Researcher: The target is a bacterial VOC domain-containing protein: MDRAYKPQGYSSVSPYVVANGAQSVIDFLVESFDARQTRRYDMPDGSIMHAEVQIDDTVVMIADGGDGNPAFPIWLHVYVPDVDSSYRRALEAGGLAVDEPKEREGDPDRRGGVKDPAGNTWWIATQVS

The starting binder is a nanobody: EVQLVESGGRLVRTGGSLRLSCAASGDLSSTELFGWFRQAPGKEREVVAEIMRLSGQAWHADFVKGRFTISRDNAKNTVYLQMNSLKPEDTAVYYCAALRFIGGVPTPDHWGQGTQVTVSS

Here is the predicted structure of the unmutated complex.
């Protein structure tokens, strides 16, 4: 009998988003992708030391930048059931349009892109073929 | 060097209650959180609840939310897990852990020996 090398509910690789305004990223993800906050630990000044949100089968880790851990915008790709709905929700949640959802010849995905309030780019796709 | 000693595990009936204790000793200066984990036979160890040592901010896994409560008494360096509305699936060895942030992630670095909780139908 082998002990599992990682906890249940976690992918082998988890994104770790370090953001100025980490709460705004959490709120954006909740509104855009039905993210659910699962863990939350704050610094004494109220900034986020470590938080986790669940998007479908994936845990995304999030913290505020600071003390040697500077915020750094990244690109993330998320598959969703309906890219048009998620894209619209992301704009309503304060996201900035990068690319409207569209299909492209030879690509099985309908894909669009938004920037979240901290400048991370979220590429949003639904496999359509 | 941190030492953790759990106590309070026993046989209880479905619907019953139980309180686990974990006495922490040694140099706790690097310990940022305490946690309760559990492992049923043939299953993976899973986190049940965590609490920030100094602030008392707590988190509970969804499968125990509303039934279990983690707490601590810093004067005694003791962590508790109040377990209510117990179910047979709560049967497991319960472990206390001392955690710190490593790479930004709460990470257990010291474990107790465990205390057995058995919930009978």
């Amino acid at each position: 009998m082998d002990r599992a090398y990682k906890p249940q509910g976690y992918s082998s690789v988890s994104p770790y988003v370090v953001a100025n305004g980490a709460q705004s990223v959490i709120d954006f993800l909740v509104e855009s992708f039905d993210a659910r906050q699962t863990r939350r630990y704050d610094m004494p000044d109220g900034s986020i030391m470590h938080a986790e949100v669940q998007i479908d089968d994936t845990v995304v880790m999030i913290a505020d930048g600071g003390d040697g851990n500077p915020a750094f915008p990244i690109w993330l790709h998320v598959y969703v059931p309906d890219v048009d709905s998620s894209y619209r929700r992301a704009l309503e949640a304060g996201g900035l349009a990068v690319d409207e959802p569209k299909e492209r010849e030879g690509d099985p995905d309908r894909r669009g892109g938004v920037k979240d309030p901290a400048g991370n780019t979220w590429w949003i796709a639904t496999q359509v073929s | 060097e941190v030492q953790l000693v759990e106590s309070g595990g026993r046989l209880v009936r479905t619907g019953g209650s139980l309180r686990l204790s974990c006495a922490a000793s040694g140099d706790l200066s690097s310990t940022e959180l305490f946690g309760w984990f559990r492992q049923a036979p043939g299953k993976e160890r899973e986190v049940v609840a965590e609490i920030m040592r100094l602030s008392g901010q707590a988190w509970h896994a969804d499968f125990v939310k509303g039934r279990f409560t983690i707490s601590r008494d810093n004067a005694k360096n003791t962590v508790y897990l109040q377990m209510n509305s117990l179910k047979p699936e709560d049967t497991a060895v319960y472990y206390c852990a001392a955690l710190r942030f490593i790479g930004g992630v709460p990470t257990p670095d010291h474990w107790g020996q465990g205390t057995q909780v058995t919930v009978s139908s």

Modeller: The structures and binding changes are computed predictions for each variant, not measurements.

Researcher: Numbering sequentially along each chain, the first candidate is Q57Y in the binder's CDR2. Does it bind more poorly than the starting design, as my colleague thinks?

Modeller: Yes, it is predicted to bind more poorly. Neither version settles into a reliable position on the target, so contacts cannot explain the difference. The starting design remains the baseline.

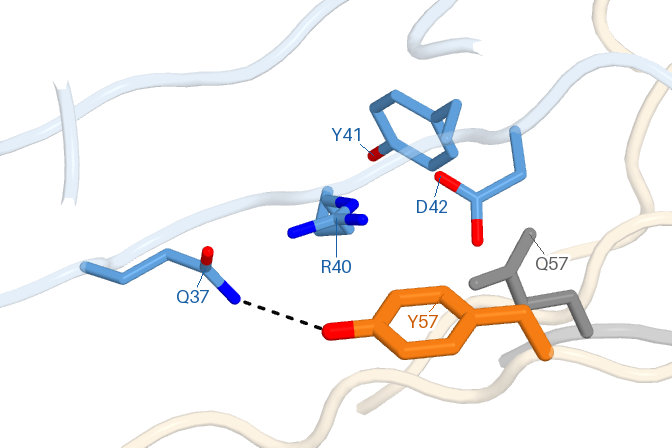
Q57Y, with the old side chain in gray, the new one in orange, and target residues Q37, R40, Y41 and D42 in blue. These views use one predicted model apiece and draw its polar contacts as dashes; the discussion ignores those that don't recur across predictions.

Researcher: After L54S, also in CDR2, does the binder attach better than before?

Modeller: Yes, it is predicted to attach better. The binder now takes up a defined position, although its S54 makes no consistent contact with the target. Replacing a greasy side chain with a small polar one may remove an obstruction or change the loop's shape. L54S enters the baseline.

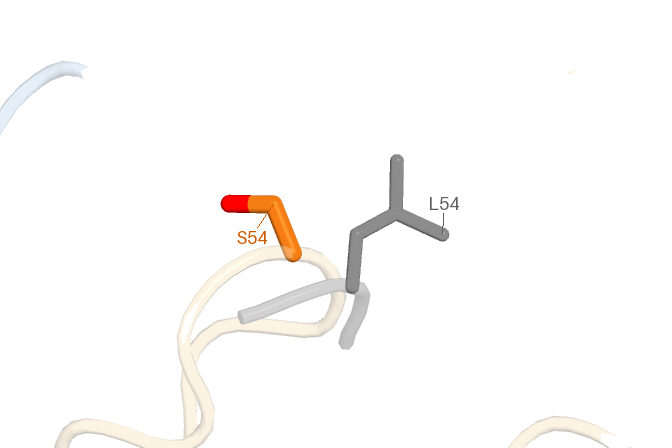
The binder's L54S substitution, with no target residue close enough to be drawn.

Researcher: What is the effect on binding of E50F in CDR2, in brief?

Modeller: Strongly negative, in the prediction. The binder's E50 forms a salt bridge with target R39, and both hydrogen-bonds to and rests against target Y41. Phenylalanine offers neither the charge nor the hydrogen-bonding group, which probably explains why no credible complex emerges. E50 stays.

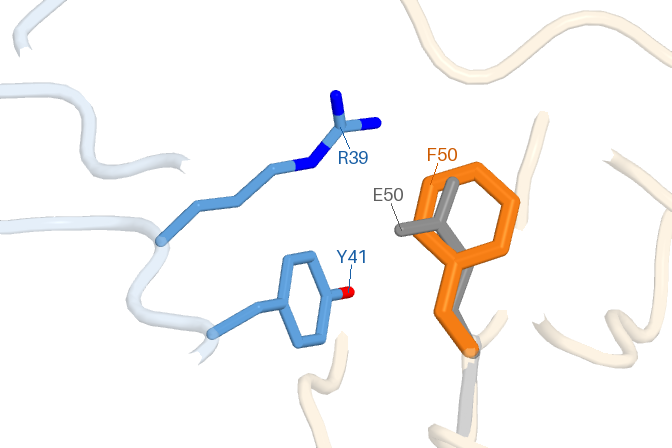
E50F laid onto the earlier design's pose, beside target R39 and Y41.

Researcher: Before I put the CDR1 substitution E32Y on the order sheet, does it hurt binding?

Modeller: No, it is predicted to help. The glutamate only grazes target M49, whereas the tyrosine lies against target M43, and binder Q57 gains contact with target R40. An aromatic ring plausibly suits this methionine-rich patch better than a carboxylate does. E32Y is carried forward.

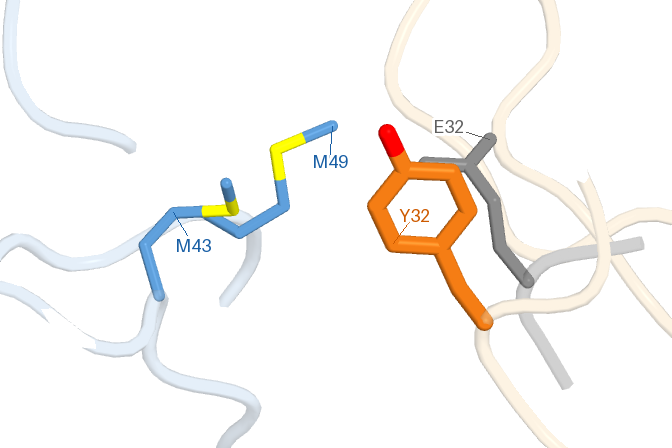
E32Y with target M43 and M49.

Researcher: My colleague expects S30D+S55T+G104M, a substitution in each CDR, to bind more poorly than the baseline. Is that so?

Modeller: No, modelled binding is stronger. Binder position 104 keeps its backbone hydrogen bonds to target Y16 and H50, and the methionine adds packing against target Y16, V18 and N69. Binder position 30 has no lasting contact either way, while T55 brushes target D42, as the serine does, and also M43. The added packing is a plausible cause, but this candidate cannot separate the substitutions. All three join the baseline.

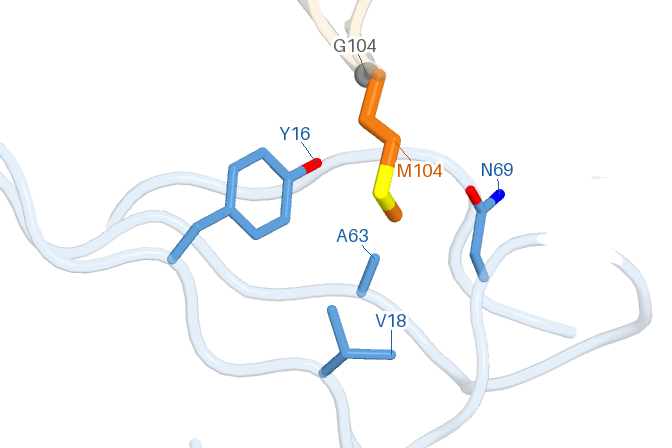
G104M with target Y16, V18, A63 and N69.

Researcher: With W59E+F101G+M104L, spanning CDR2 and CDR3, does the binder attach better?

Modeller: No, it is expected to attach far less well. Binder W59 lies against target R39 and hydrogen-bonds to the backbone of target T38; glutamate trades these for contact with target Y41. Binder F101 covers target Y41, M49 and H50, while glycine merely skims M49. Leucine at 104 keeps the backbone hydrogen bonds but misses target V18, and binder Q57 loses a hydrogen bond to target D42.

New contacts from binder M52, T55 and V105, to target M49, P44 and H50 respectively, do not compensate. Losing the large aromatic side chains may be the main cost, though no substitution is isolated here. The baseline stands.

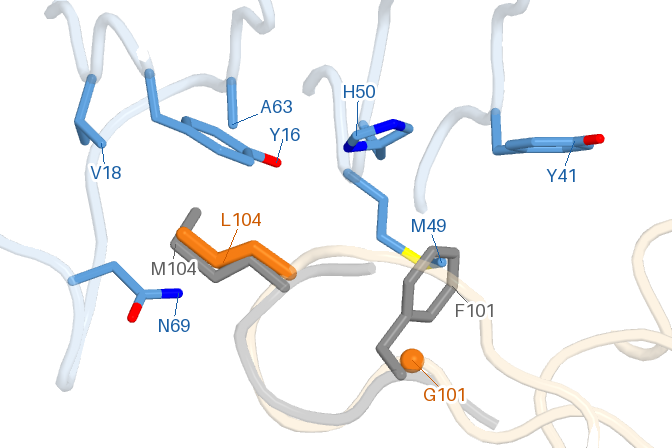
M104L and F101G among target Y16, V18, Y41, M49, H50 and N69.

Researcher: In a word or two, what does L33F in CDR1 do to binding?

Modeller: The predicted effect is sharply negative. Binder L33 sits against target Y41, and with phenylalanine the binder has no dependable placement. The larger, rigid ring may not fit where leucine does. L33 is retained.

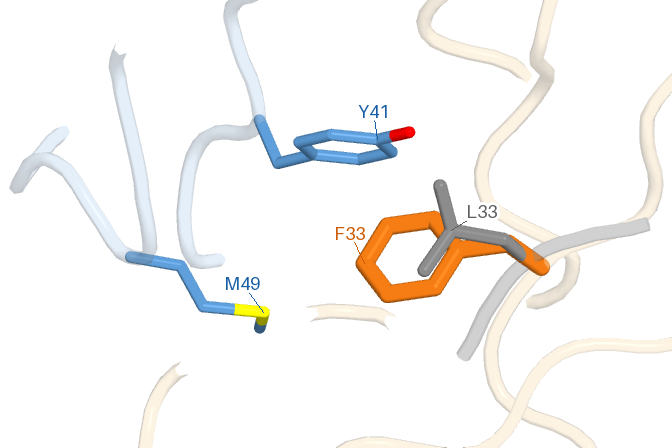
L33F with target Y41 and M49.

Researcher: Before I order E50Q in CDR2, does it harm binding?

Modeller: Yes, computed binding suffers badly. The arrangement in which binder E50 engages target R39 and Y41 gives way to an uncertain one. Glutamine is about the same size and can still hydrogen-bond, so this points to the negative charge, paired with target R39, as the important feature. The baseline keeps E50.

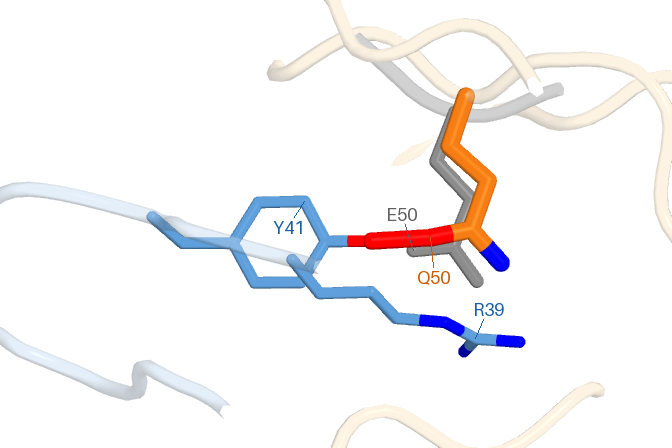
E50Q with target R39 and Y41.

Researcher: Is my colleague justified in thinking that L33K+S54I+G103Y+P106S, across all three CDRs, weakens binding?

Modeller: Yes, the prediction is much weaker binding. In the baseline, binder L33 meets target Y41, S54 now meets target P44, G103 grazes target Y16, and P106 rests on target Y41 and H50. The candidate has no trustworthy bound position. Putting charged or polar groups in place of the nonpolar packing around target Y41 could be responsible, as could the added bulk at binder positions 54 and 103. None is kept.

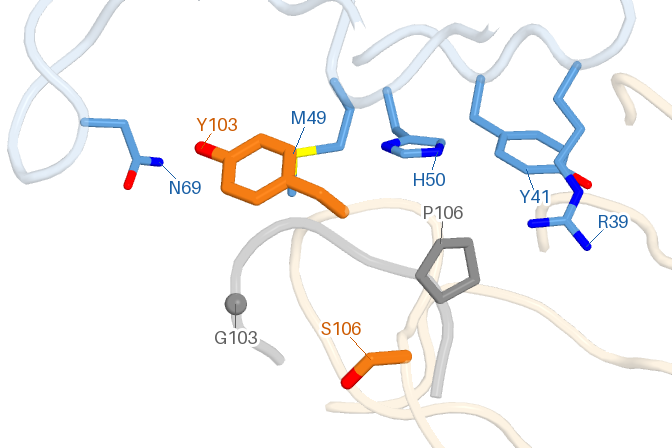
G103Y and P106S laid onto the earlier design's pose, with target R39, Y41, M49, H50 and N69.

Researcher: Does the binder attach better after Y32V+E50Q+T55N, in CDR1 and CDR2?

Modeller: No, it is modelled as attaching far less well, with no convincing complex. In the baseline, binder Y32 now leans on target M49, E50 pairs with target R39, and T55 lightly touches target D42 and M43. E50Q is very damaging alone and could account for this, so we learn little about the other substitutions. The baseline is unchanged.

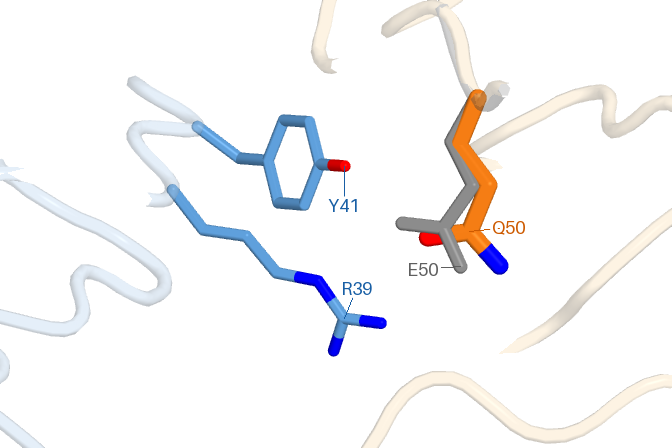
E50Q superimposed on the earlier design's pose, near target R39 and Y41.

Researcher: Briefly, what is the effect of Q57H in CDR2?

Modeller: Strongly negative for predicted binding. Binder Q57 lies along target R40, Y41 and D42, hydrogen-bonding to both the backbone and side chain of D42. With histidine, the binder's placement becomes unreliable. A ring probably cannot reproduce the reach and geometry of glutamine's flexible amide. Q57 stays.

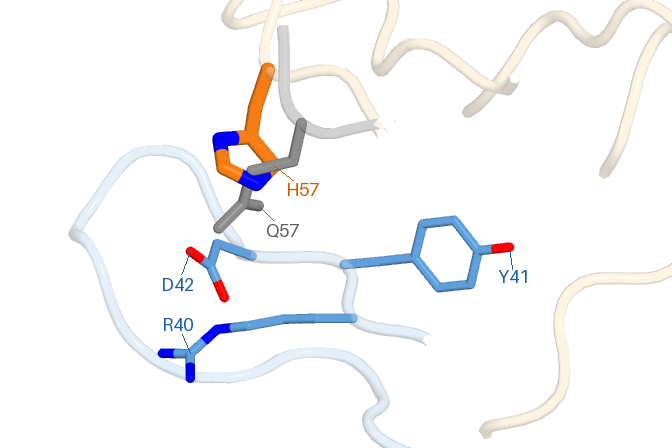
Q57H with target R40, Y41 and D42.

Researcher: If I order L33N+S54Q+W59Y+G103R, which alters all three CDRs, will binding suffer?

Modeller: Yes, it is predicted to suffer greatly, and no clear bound arrangement remains. The substitutions affect binder L33 against target Y41, S54 against target P44, W59 against target T38 and R39, and G103 beside target Y16. Asparagine is more polar than leucine, tyrosine is smaller than tryptophan, and arginine needs far more room than glycine. Any of the changes might contribute, and none is adopted.

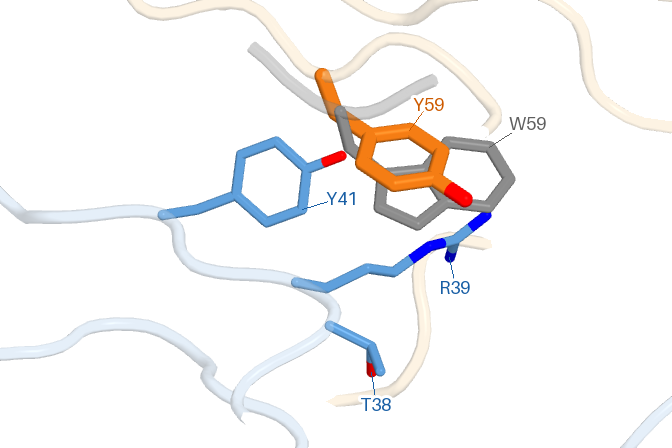
W59Y with target T38, R39 and Y41.

Researcher: My colleague suspects that the CDR2 candidate M52L binds more poorly than the baseline. Do you agree?

Modeller: Yes, its computed binding is poorer. Leucine keeps methionine's contact with target Y41 and adds target M49. Binder E44 and W59 gain contacts with target A4 and T38 respectively, and binder D62 gains a salt bridge to target R36, but binder F101 loses target Y41. The contacts do not readily explain the decline; perhaps the branched side chain disturbs the fit around that tyrosine. M52 remains.

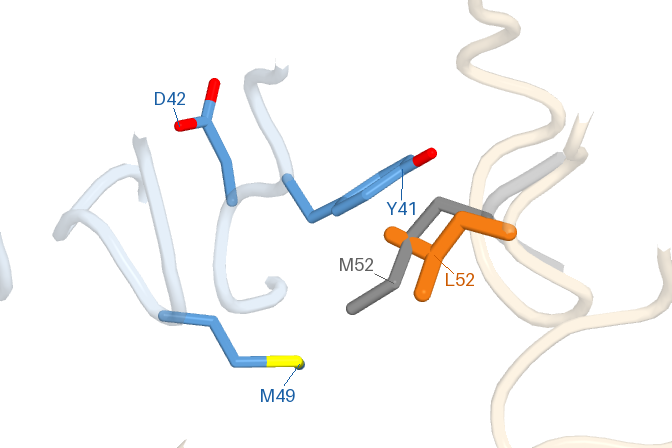
M52L with target Y41, D42 and M49.

Researcher: After A58T+V105I+P106F+D109A, in CDR2 and CDR3, does the binder attach better than before?

Modeller: Yes, it is expected to attach better. At binder position 106, proline meets target Y41 and H50, and phenylalanine extends this to M49. Binder T58 gains a light touch on target Y41, I105 still skims target Y16 and H50 but no longer M61, and position 109 has no stable contact either way.

Meanwhile, binder F101 gives up target Y41 and H50, and M104 gives up target V18. The new ring may be taking over part of F101's role, although its contribution is not isolated. All four substitutions enter the baseline.

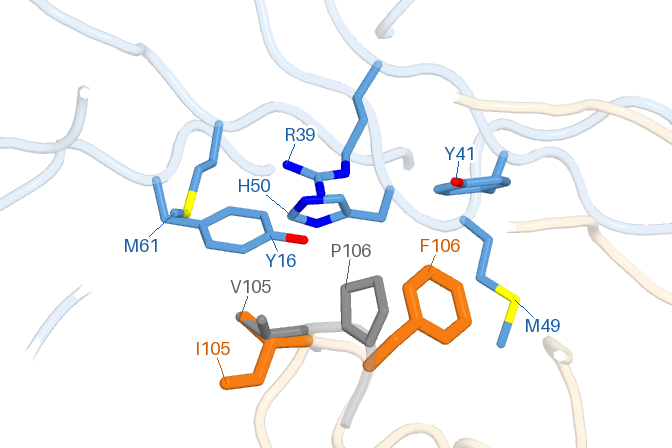
P106F and V105I with target Y16, R39, Y41, M49, H50 and M61.

Researcher: In short, how does F101V in CDR3 affect binding?

Modeller: Very negatively, by prediction. Valine still meets target M49, as phenylalanine does, and binder M52 gains contact there too. However, binder M104 loses its backbone hydrogen bonds to target Y16 and H50. This suggests that the ring at 101 helps hold CDR3 in the shape those bonds require. F101 is kept.

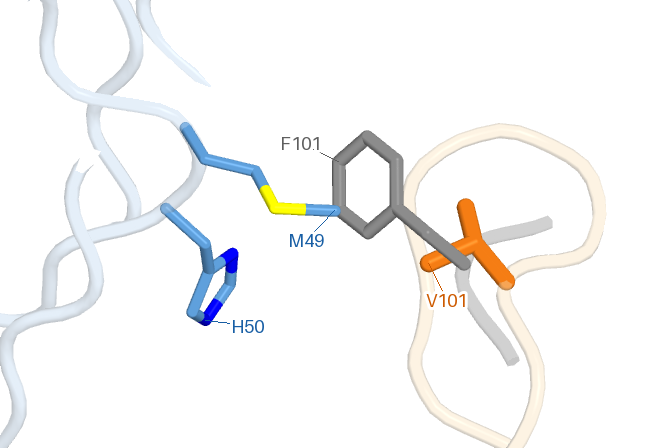
F101V with target M49 and H50.

Researcher: Which design is best overall?

Modeller: The one carrying S30D+E32Y+L54S+S55T+A58T+G104M+V105I+P106F+D109A. It is predicted to bind far better than the start, with moderate confidence in its interface. Its sequence is: EVQLVESGGRLVRTGGSLRLSCAASGDLSDTYLFGWFRQAPGKEREVVAEIMRSTGQTWHADFVKGRFTISRDNAKNTVYLQMNSLKPEDTAVYYCAALRFIGMIFTPAHWGQGTQVTVSS

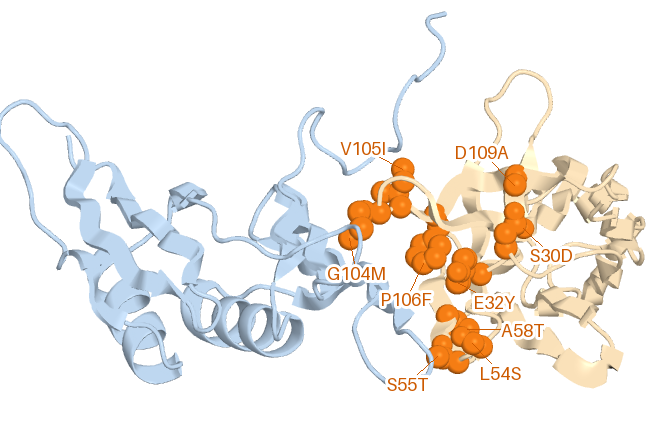
The final complex, with the target in pale blue, the binder in pale orange, and side chains that differ from the start as orange spheres.

Researcher: What does this target want from a binder?

Modeller: The predictions favor nonpolar and aromatic packing over the target's strand residues Y41, M49 and H50, supplied by binder Y32, L33, M52, F101 and F106. Alongside this, they favor a negatively charged binder E50 for target R39 and Y41, the amide of binder Q57 for target D42, and backbone hydrogen bonds from binder position 104 to target Y16 and H50. Serine is preferred to leucine at binder position 54.

Binder W59 rests on target R39 and binder M104 on target Y16 and N69, but support for these side chains, as for F106, comes only from combined substitutions. The salt bridge from the binder's framework E44 to target R3 is untested.

In the binder, the predictions argue against removing the charge at 50, putting a ring at 33 or 57, swapping methionine for leucine at 52, or shrinking 101. At these positions, even a conservative-looking substitution can cost predicted binding.